# Nanobody interface with a Bacteroides DUF4248 protein

The target is a DUF4248 domain-containing protein from Bacteroides, and the sequence used may be just one domain of it.

Target sequence: MEDNCSDFRVRAYGKADLALLYNPGMCPREALRTLTRWILRNERLCTELLNLGYRKSCKILTPLEVGVITRHLGEP

Starting nanobody (VHH): QVQLQESGGGLVQAGGSLRLSCVASGRSISDSALVWFRQAPGKERKFVAAIDDGETYYAESVKGRFTISRDNAKNTVHLQMNSLKPEDTAVYYCHSEDSDTDRPYWGKGTQVTVSS

Structure prediction before any mutation:
Amino acid sequence: MEDNCSDFRVRAYGKADLALLYNPGMCPREALRTLTRWILRNERLCTELLNLGYRKSCKILTPLEVGVITRHLGEP
Amino acid sequence: QVQLQESGGGLVQAGGSLRLSCVASGRSISDSALVWFRQAPGKERKFVAAIDDGETYYAESVKGRFTISRDNAKNTVHLQMNSLKPEDTAVYYCHSEDSDTDRPYWGKGTQVTVSS
Repeated sequence: MEDNCSDFRVRAYGKADLALLYNPGMCPREALRTLTRWILRNERLCTELLNLGYRKSCKILTPLEVGVITRHLGEP
Repeated sequence: QVQLQESGGGLVQAGGSLRLSCVASGRSISDSALVWFRQAPGKERKFVAAIDDGETYYAESVKGRFTISRDNAKNTVHLQMNSLKPEDTAVYYCHSEDSDTDRPYWGKGTQVTVSS
């Protein structure tokens, strides 16, 4: 892959956009479901996101939420 | 669009059981992830259990004692809590992981108190 793919930065992302960074070969719906599954199987990630005020209904993840996700799942 | 109402809490002695319900209105939640969280006094909310597309997930502290299940006929998710311990004392909240909704509802929760 190009070096641009290794240039991930913690910042706000669209939830679908982050999901596609983790799984670029999937359609957006499949990528979102996969990211949700990874979050739900990680109880500490779920707990930390909740305590940040994570809202599934928001389409945008805050920089803090992205930071928590990438700390637990690794950078895409 | 989706409103969630928790119920079924109460006071129970250690070793006892309670069954919590989370009833959804507005839209079907049969395709949605639903998560139970709890918050003990003075502590942060903690993940308890989730159900998504028939798969279930549990915090380590509740595995083997709690069971999450879905009742599509009633648009309801249940949390069966067995072998309750005083450390399970908390307010329990449900939350929908529906990706199509902009309006998460944290509700008032339902109080579970386990006495020794």

The target site combines a helical face, where Leu40 and Leu50 lie among charged and polar residues, with a basic loop running from Tyr54 to Lys59. Numbering is sequential along each chain and follows no antibody scheme. All structures and binding effects here are computed estimates, untested by experiment.

At the start, the binder's framework residues Phe37, Arg45 and Trp106 surround target Leu50, while CDR2 covers target Leu40. Each variant applies script-chosen edits to the parent, the best binder so far.

## CDR loops across the site

The first variant combines Thr56Leu in CDR2 with Ser99Asp, Arg103Glu and Pro104Gln in CDR3. Thr56 has no stable contact, and the other three graze target Lys56, Ser57 and Arg55, respectively. In our computational screen, these edits are predicted to weaken binding greatly. No reliable pose emerges, even though the added acids might seem suited to a basic loop.

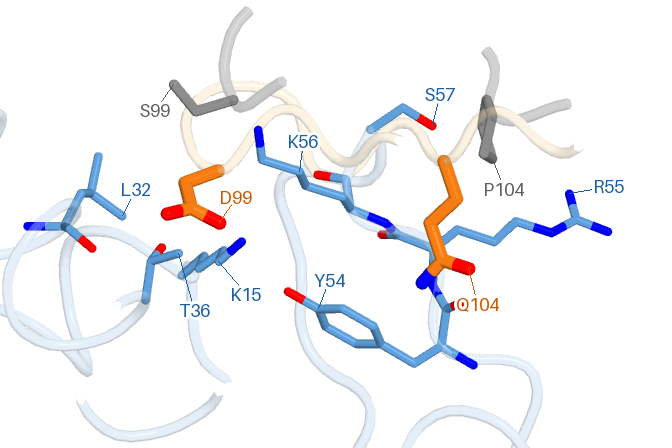
Ser99Asp and Pro104Gln overlaid on the parent's pose near target Arg55, Lys56 and Ser57, with old side chains gray, new ones orange and target residues blue. Only one of the repeated predictions is pictured each time, with dashes for its possible hydrogen bonds; the text counts only contacts that most of the models share.

Ala33Pro in CDR1 and Asp52Asn in CDR2 both lie by target Leu40, which Ala33 brushes and Asp52 rests against. This variant shows better predicted binding and becomes the parent. Pro33 lightly touches target Thr36 and Leu40, and Asn52 keeps the packing. A neutral amide may sit more comfortably than an acid beside leucine, though neither edit is tested alone.

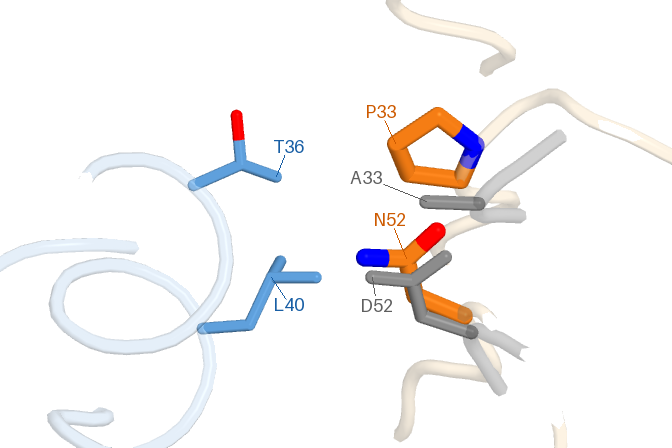
Asp52Asn and Ala33Pro beside target Thr36 and Leu40.

Next, CDR2's Ala59Lys joins Glu97Ser, Ser99Glu and Thr101Tyr in CDR3. Ala59 grazes target Glu43, Thr101 grazes target Ser57 and Cys58, and the others lack steady partners. For this variant, the modeled interface binds far worse. Lys59 of the binder forms a salt bridge with target Glu43, Glu99 brushes target Lys59, and Tyr101 loses touch with the loop. These contacts do not explain so large a drop.

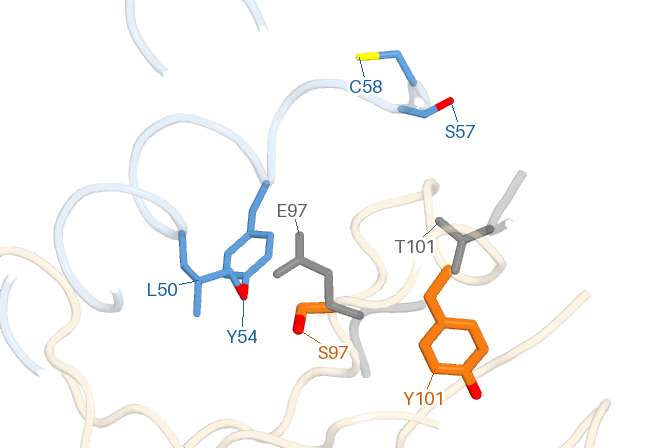
Glu97Ser and Thr101Tyr with target Leu50, Tyr54, Ser57 and Cys58.

## CDR2 and the helix around target Leu40

Tyr57Ile, Thr101Gln and Pro104Gln replace a CDR2 ring lying on target Leu40 and Arg41, a threonine skimming the target loop, and a proline now against target Arg55 and Lys56. The edits are predicted to weaken binding sharply. The binder cannot be placed with confidence, and lost packing on either helix or loop could be responsible.

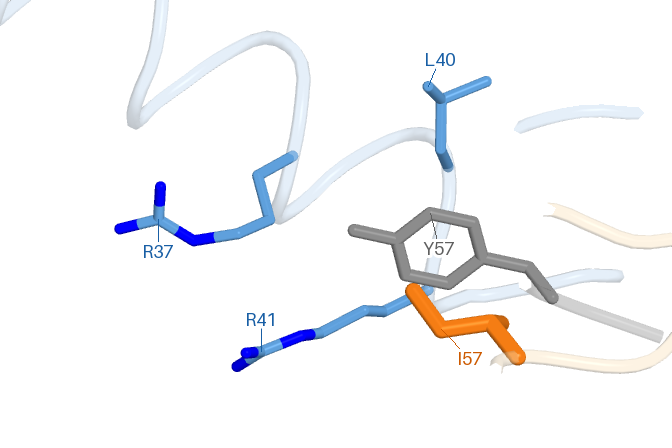
Tyr57Ile near target Arg37, Leu40 and Arg41.

Asn52Asp restores the acid against target Leu40, while Ala59Val enlarges a residue that just reaches target Glu43. The pair shows much poorer computed binding, with no dependable pose. This fits a preference for asparagine at position 52, but the branched valine may also contribute.

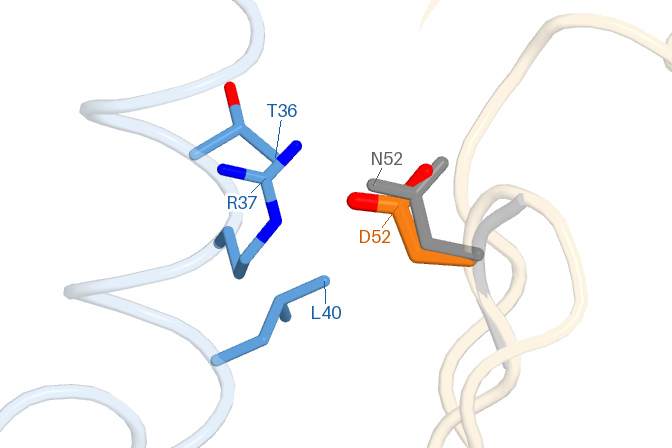
Asn52Asp overlaid on the parent's pose near target Thr36, Arg37 and Leu40.

Asp53Pro, Tyr57Trp and Tyr58Trp all fall in CDR2. Asp53 forms a salt bridge with target Arg33, Tyr57 covers target Leu40 and Arg41, and Tyr58 brushes target Glu43. The interface is expected to bind far worse, and its geometry is uncertain. Proline cannot pair with arginine, and the larger rings may fit poorly.

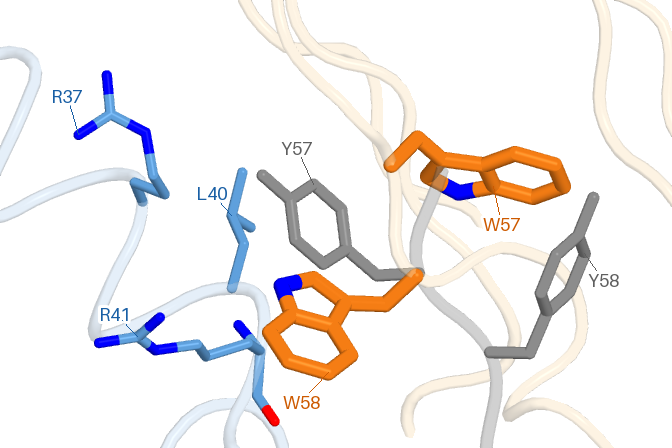
Tyr57Trp and Tyr58Trp overlaid on the parent's pose near target Arg37, Leu40 and Arg41.

Asn52Gly, Asp53Thr and Ser99Asp alter a neighbor of target Leu40, the partner of target Arg33, and a serine with no lasting contact. The screen predicts much weaker binding and finds no convincing pose. Removing packing and a charge pair together is a plausible cause.

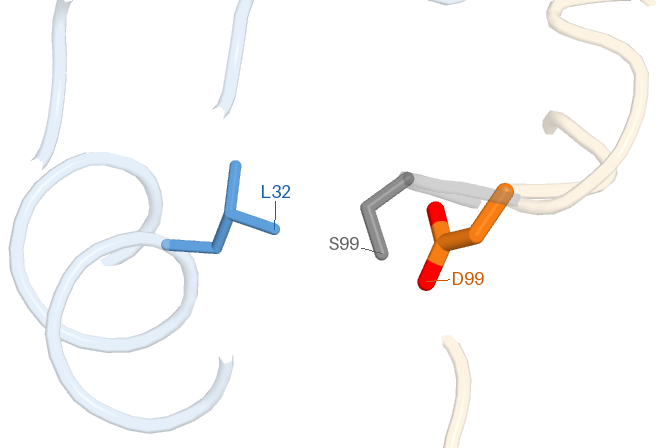
Ser99Asp overlaid on the parent's pose, with target Leu32.

Tyr57Glu and Tyr58Thr come with Glu97Asp and Arg103Asn. Tyr57 lies on target Leu40 and Arg41, Tyr58 grazes target Glu43, and neither CDR3 residue holds a contact. The variant shows far poorer predicted binding. Glu57 keeps the same neighbors, Thr58 disengages, and Asp97 gains a salt bridge to target Lys15. Glutamate probably covers leucine less well than an aromatic ring does.

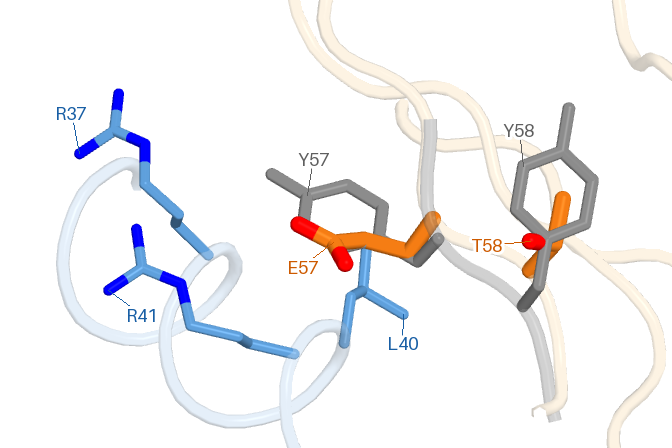
Tyr57Glu and Tyr58Thr with target Arg37, Leu40 and Arg41.

Asp53Asn neutralizes the partner of target Arg33, and Arg103Gln replaces an unengaged arginine. For this pair, the computed interface binds far worse, with no trustworthy pose. Asparagine nearly matches aspartate in shape, which suggests that the charge matters, although the second edit prevents a clean test.

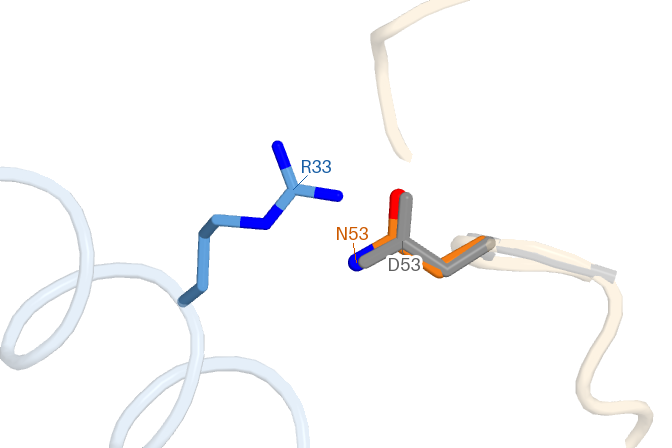
Asp53Asn overlaid on the parent's pose beside target Arg33.

Tyr57Ile, Tyr58Ile, Ala59Leu and Pro104Ile introduce branched hydrophobic side chains. The old CDR2 residues meet target Leu40, Arg41 and, lightly, Glu43, while Pro104 meets target Arg55 and Lys56. These edits are predicted to weaken binding severely. The pose is unresolved, but aliphatic bulk may be a poor match for so charged a surface.

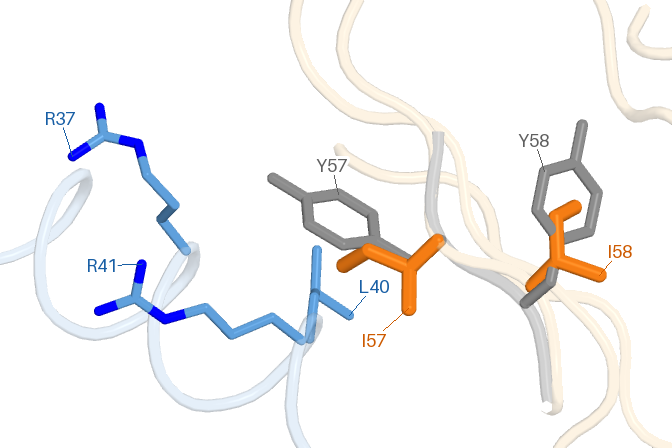
Tyr57Ile and Tyr58Ile overlaid on the parent's pose near target Arg37, Leu40 and Arg41.

Ala50Leu in CDR2 accompanies Ser99Glu and Asp100Glu in CDR3. Ala50 sits against target Leu40, Ser99 has no steady partner, and Asp100 skims target Lys59. The variant shows much poorer modeled binding and no reliable placement. Leucine may overfill a space suited to alanine's methyl group.

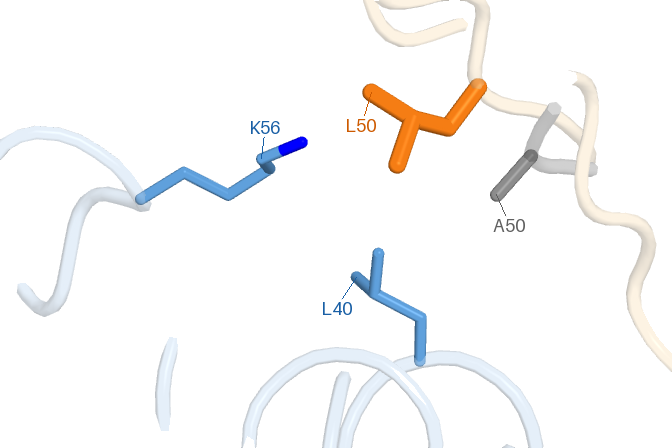
Ala50Leu with target Leu40 and Lys56.

Asp53Ser and Tyr57Leu replace the acid facing target Arg33 and the ring over target Leu40 and Arg41. The interface is predicted to bind far worse. With no clear pose, the likely explanation is loss of the salt bridge, the flat aromatic surface, or both.

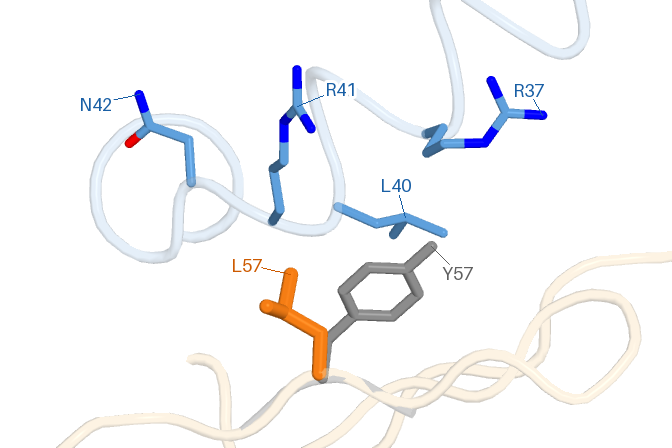
Tyr57Leu overlaid on the parent's pose near target Arg37, Leu40, Arg41 and Asn42.

## CDR1, CDR3 and the target's basic loop

Pro33Trp, Thr56Leu and Arg103Ala change a proline grazing target Thr36 and Leu40, plus two residues without stable contacts. In our screen, they are predicted to strengthen binding, and the variant becomes the parent. The pose shifts, with Trp33 nestling against target Thr36, Leu40, Tyr54 and Lys56. Leu56 stays unengaged and Ala103 brushes target Arg55. Binder Arg45 and Asn52 gain hydrogen bonds to target Asn51 and Lys56, respectively, though Glu44 loses its packing on target Asn51. The indole may help span helix and loop in this particular pose, but its effect is not isolated.

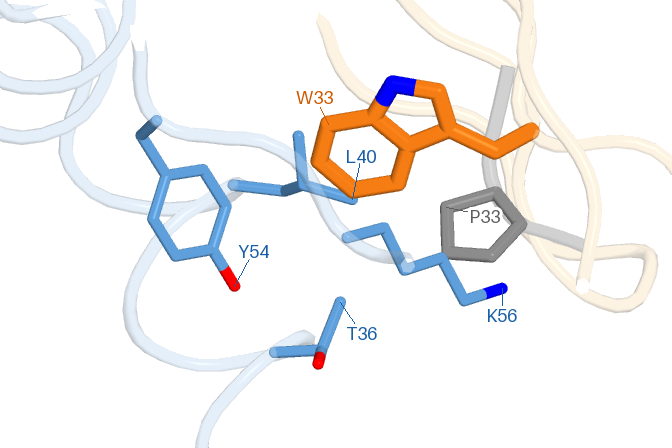
Pro33Trp among target Thr36, Leu40, Tyr54 and Lys56.

Asp53Glu, Glu55Asp and Glu97Gln alter three acids. In CDR2, Asp53 and Glu55 pair with target Arg33 and Arg37, while Glu97 now packs and hydrogen bonds along target Arg55 to Ser57. The variant shows far poorer predicted binding. Glu53 keeps its salt bridge, Asp55 loses contact, and Gln97 moves to target Leu50 and Tyr54. The newly gained Arg45 and Asn52 hydrogen bonds also vanish. Reach at position 55 and charge at 97 may both matter.

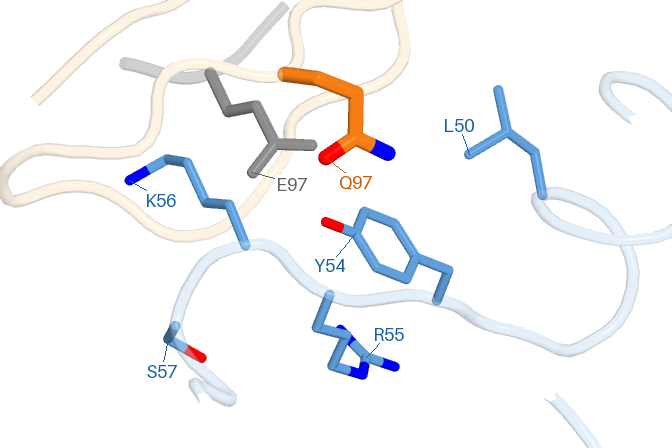
Glu97Gln with target Leu50 and Tyr54 through Ser57.

Trp33Pro, Asp100Ile, Ala103Gln and Pro104Ala replace the spanning indole, an unengaged acid, and two residues grazing target Arg55. For this variant, the modeled interface binds far better, making it the parent. The pose shifts again: Pro33 rests on target Thr36, Ile100 has no steady contact, and Gln103 skims target Ser57 and Lys59. Ala104 lies against target Ser57, their backbones hydrogen bonded. Binder Val35, Phe37 and Arg45 gain packing on target Leu50, Tyr54 and Asn51, while Asn52, Glu55 and Glu97 give up their links to target Lys56, Arg37 and Arg55.

Unlike proline, alanine has a backbone NH, which may help CDR3 pair with the target loop. The gain belongs to the edits together, and the new pose does without the tryptophan.

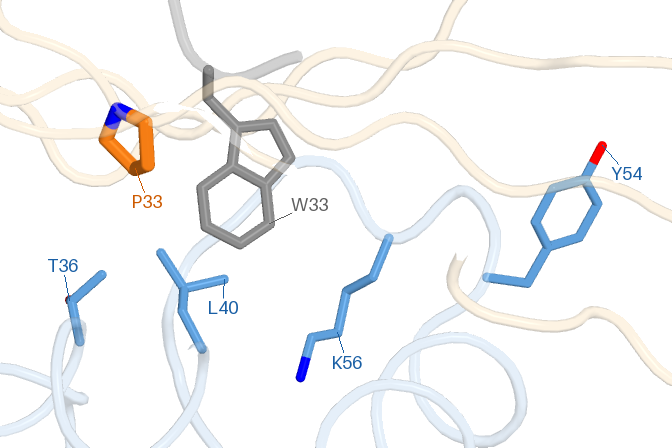
Trp33Pro among target Thr36, Leu40, Tyr54 and Lys56.

Tyr58His comes with Asp98Thr, Ser99Gly and Ala104Val in CDR3. Tyr58 grazes target Glu43, Asp98 makes a backbone hydrogen bond to target Lys59, Ser99 is unengaged, and Ala104 pairs with target Ser57. The edits are predicted to weaken binding greatly. In a shifted pose, the first three positions hold no contact, Val104 only brushes target Tyr54, and the packing just gained by Val35 and Phe37 disappears. Branched valine or flexible glycine may disturb the backbone pairing.

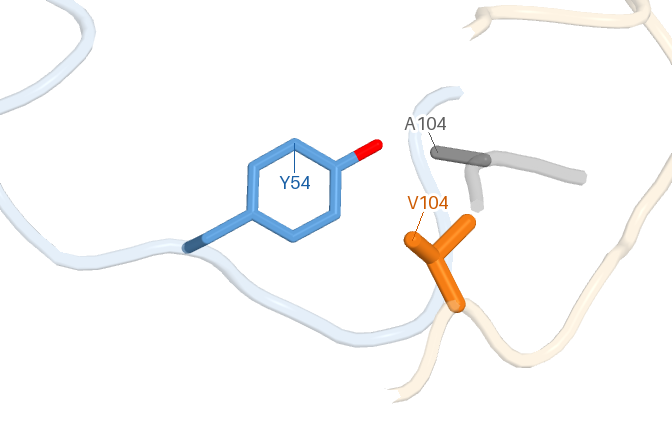
Ala104Val near target Tyr54, with the parent overlaid on the variant's pose.

Asp31Gln in CDR1 joins Glu97Gln and Gln103Lys. Asp31 skims target Arg29, Glu97 forms a salt bridge with target Lys15 and rests on target Lys59, and Gln103 lightly touches the loop. The variant shows much poorer computed binding. Gln31 disengages, Gln97 keeps its packing but not the salt bridge, and Lys103 grazes target Ser57. Asp102 gains packing on target Lys59, but Asp98 loses its hydrogen bond there and Pro33 leaves target Thr36. All three edits make the binder more positive, which probably suits this basic site poorly.

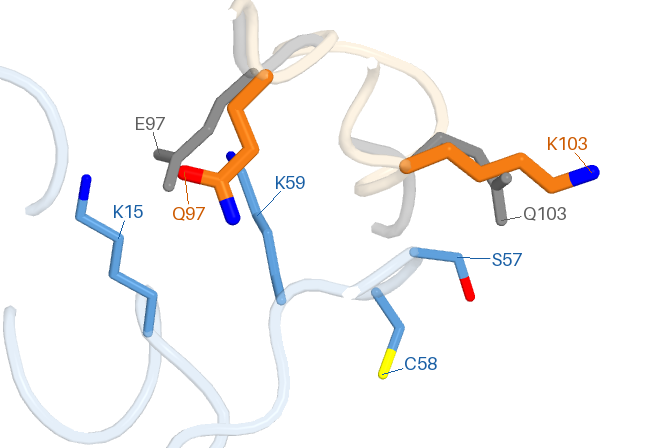
Glu97Gln and Gln103Lys with target Lys15, Ser57, Cys58 and Lys59.

Asn52Leu, Glu55Asp, Asp102Arg and Ala104Gly span CDR2 and CDR3. Asn52 meets target Leu40, Glu55 now pairs with target Arg41, and Asp102 and Ala104 bond backbone to backbone with target Lys59 and Ser57. The interface is expected to bind far worse, and no credible pose remains. A shortened acid, an arginine near lysine and a looser backbone could each contribute.

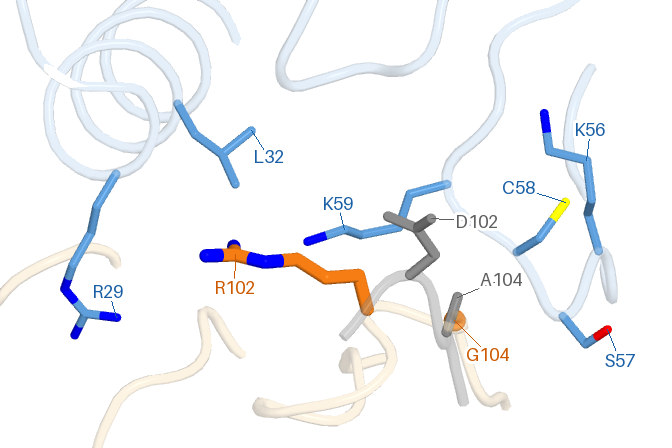
Asp102Arg and Ala104Gly overlaid on the parent's pose near target Arg29 and Lys56 through Lys59.

## The whole interface

The best design carries Ala33Pro, Asp52Asn, Thr56Leu, Asp100Ile, Arg103Gln and Pro104Ala, and is predicted to bind far better than the starting nanobody.

Final sequence: QVQLQESGGGLVQAGGSLRLSCVASGRSISDSPLVWFRQAPGKERKFVAAINDGELYYAESVKGRFTISRDNAKNTVHLQMNSLKPEDTAVYYCHSEDSITDQAYWGKGTQVTVSS

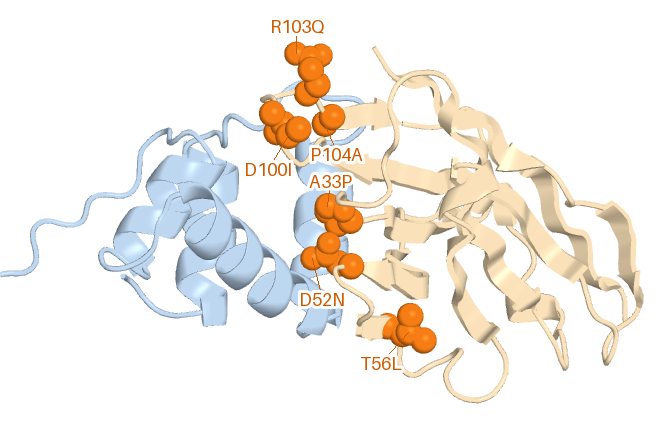
The final complex, with the target pale blue, the binder pale orange, and side chains that differ from the start as orange spheres.

Because every variant combines edits, preferences at single positions are inferences. On the target's helical face, the predictions favor a binder with small Ala50, neutral Asn52 and aromatic Tyr57 around target Leu40, and Pro33 against target Thr36. They also favor acids that reach basic partners: binder Asp53, Glu55 and Glu97 pair with target Arg33, Arg41 and Lys15, respectively.

Along the loop, the favored CDR3 uses its backbone to hold target Ser57 and Lys59, with a small alanine at position 104. Binder Val35, Phe37, Phe47 and Trp106 form a hydrophobic patch over target Leu50, and binder Arg45 hydrogen bonds to target Asn51, though no variant tests these positions.

The predictions disfavor variants that replace Tyr57, remove or shorten the paired acids, enlarge Ala50 or Ala59, or add positive charge beside the target's basic loop.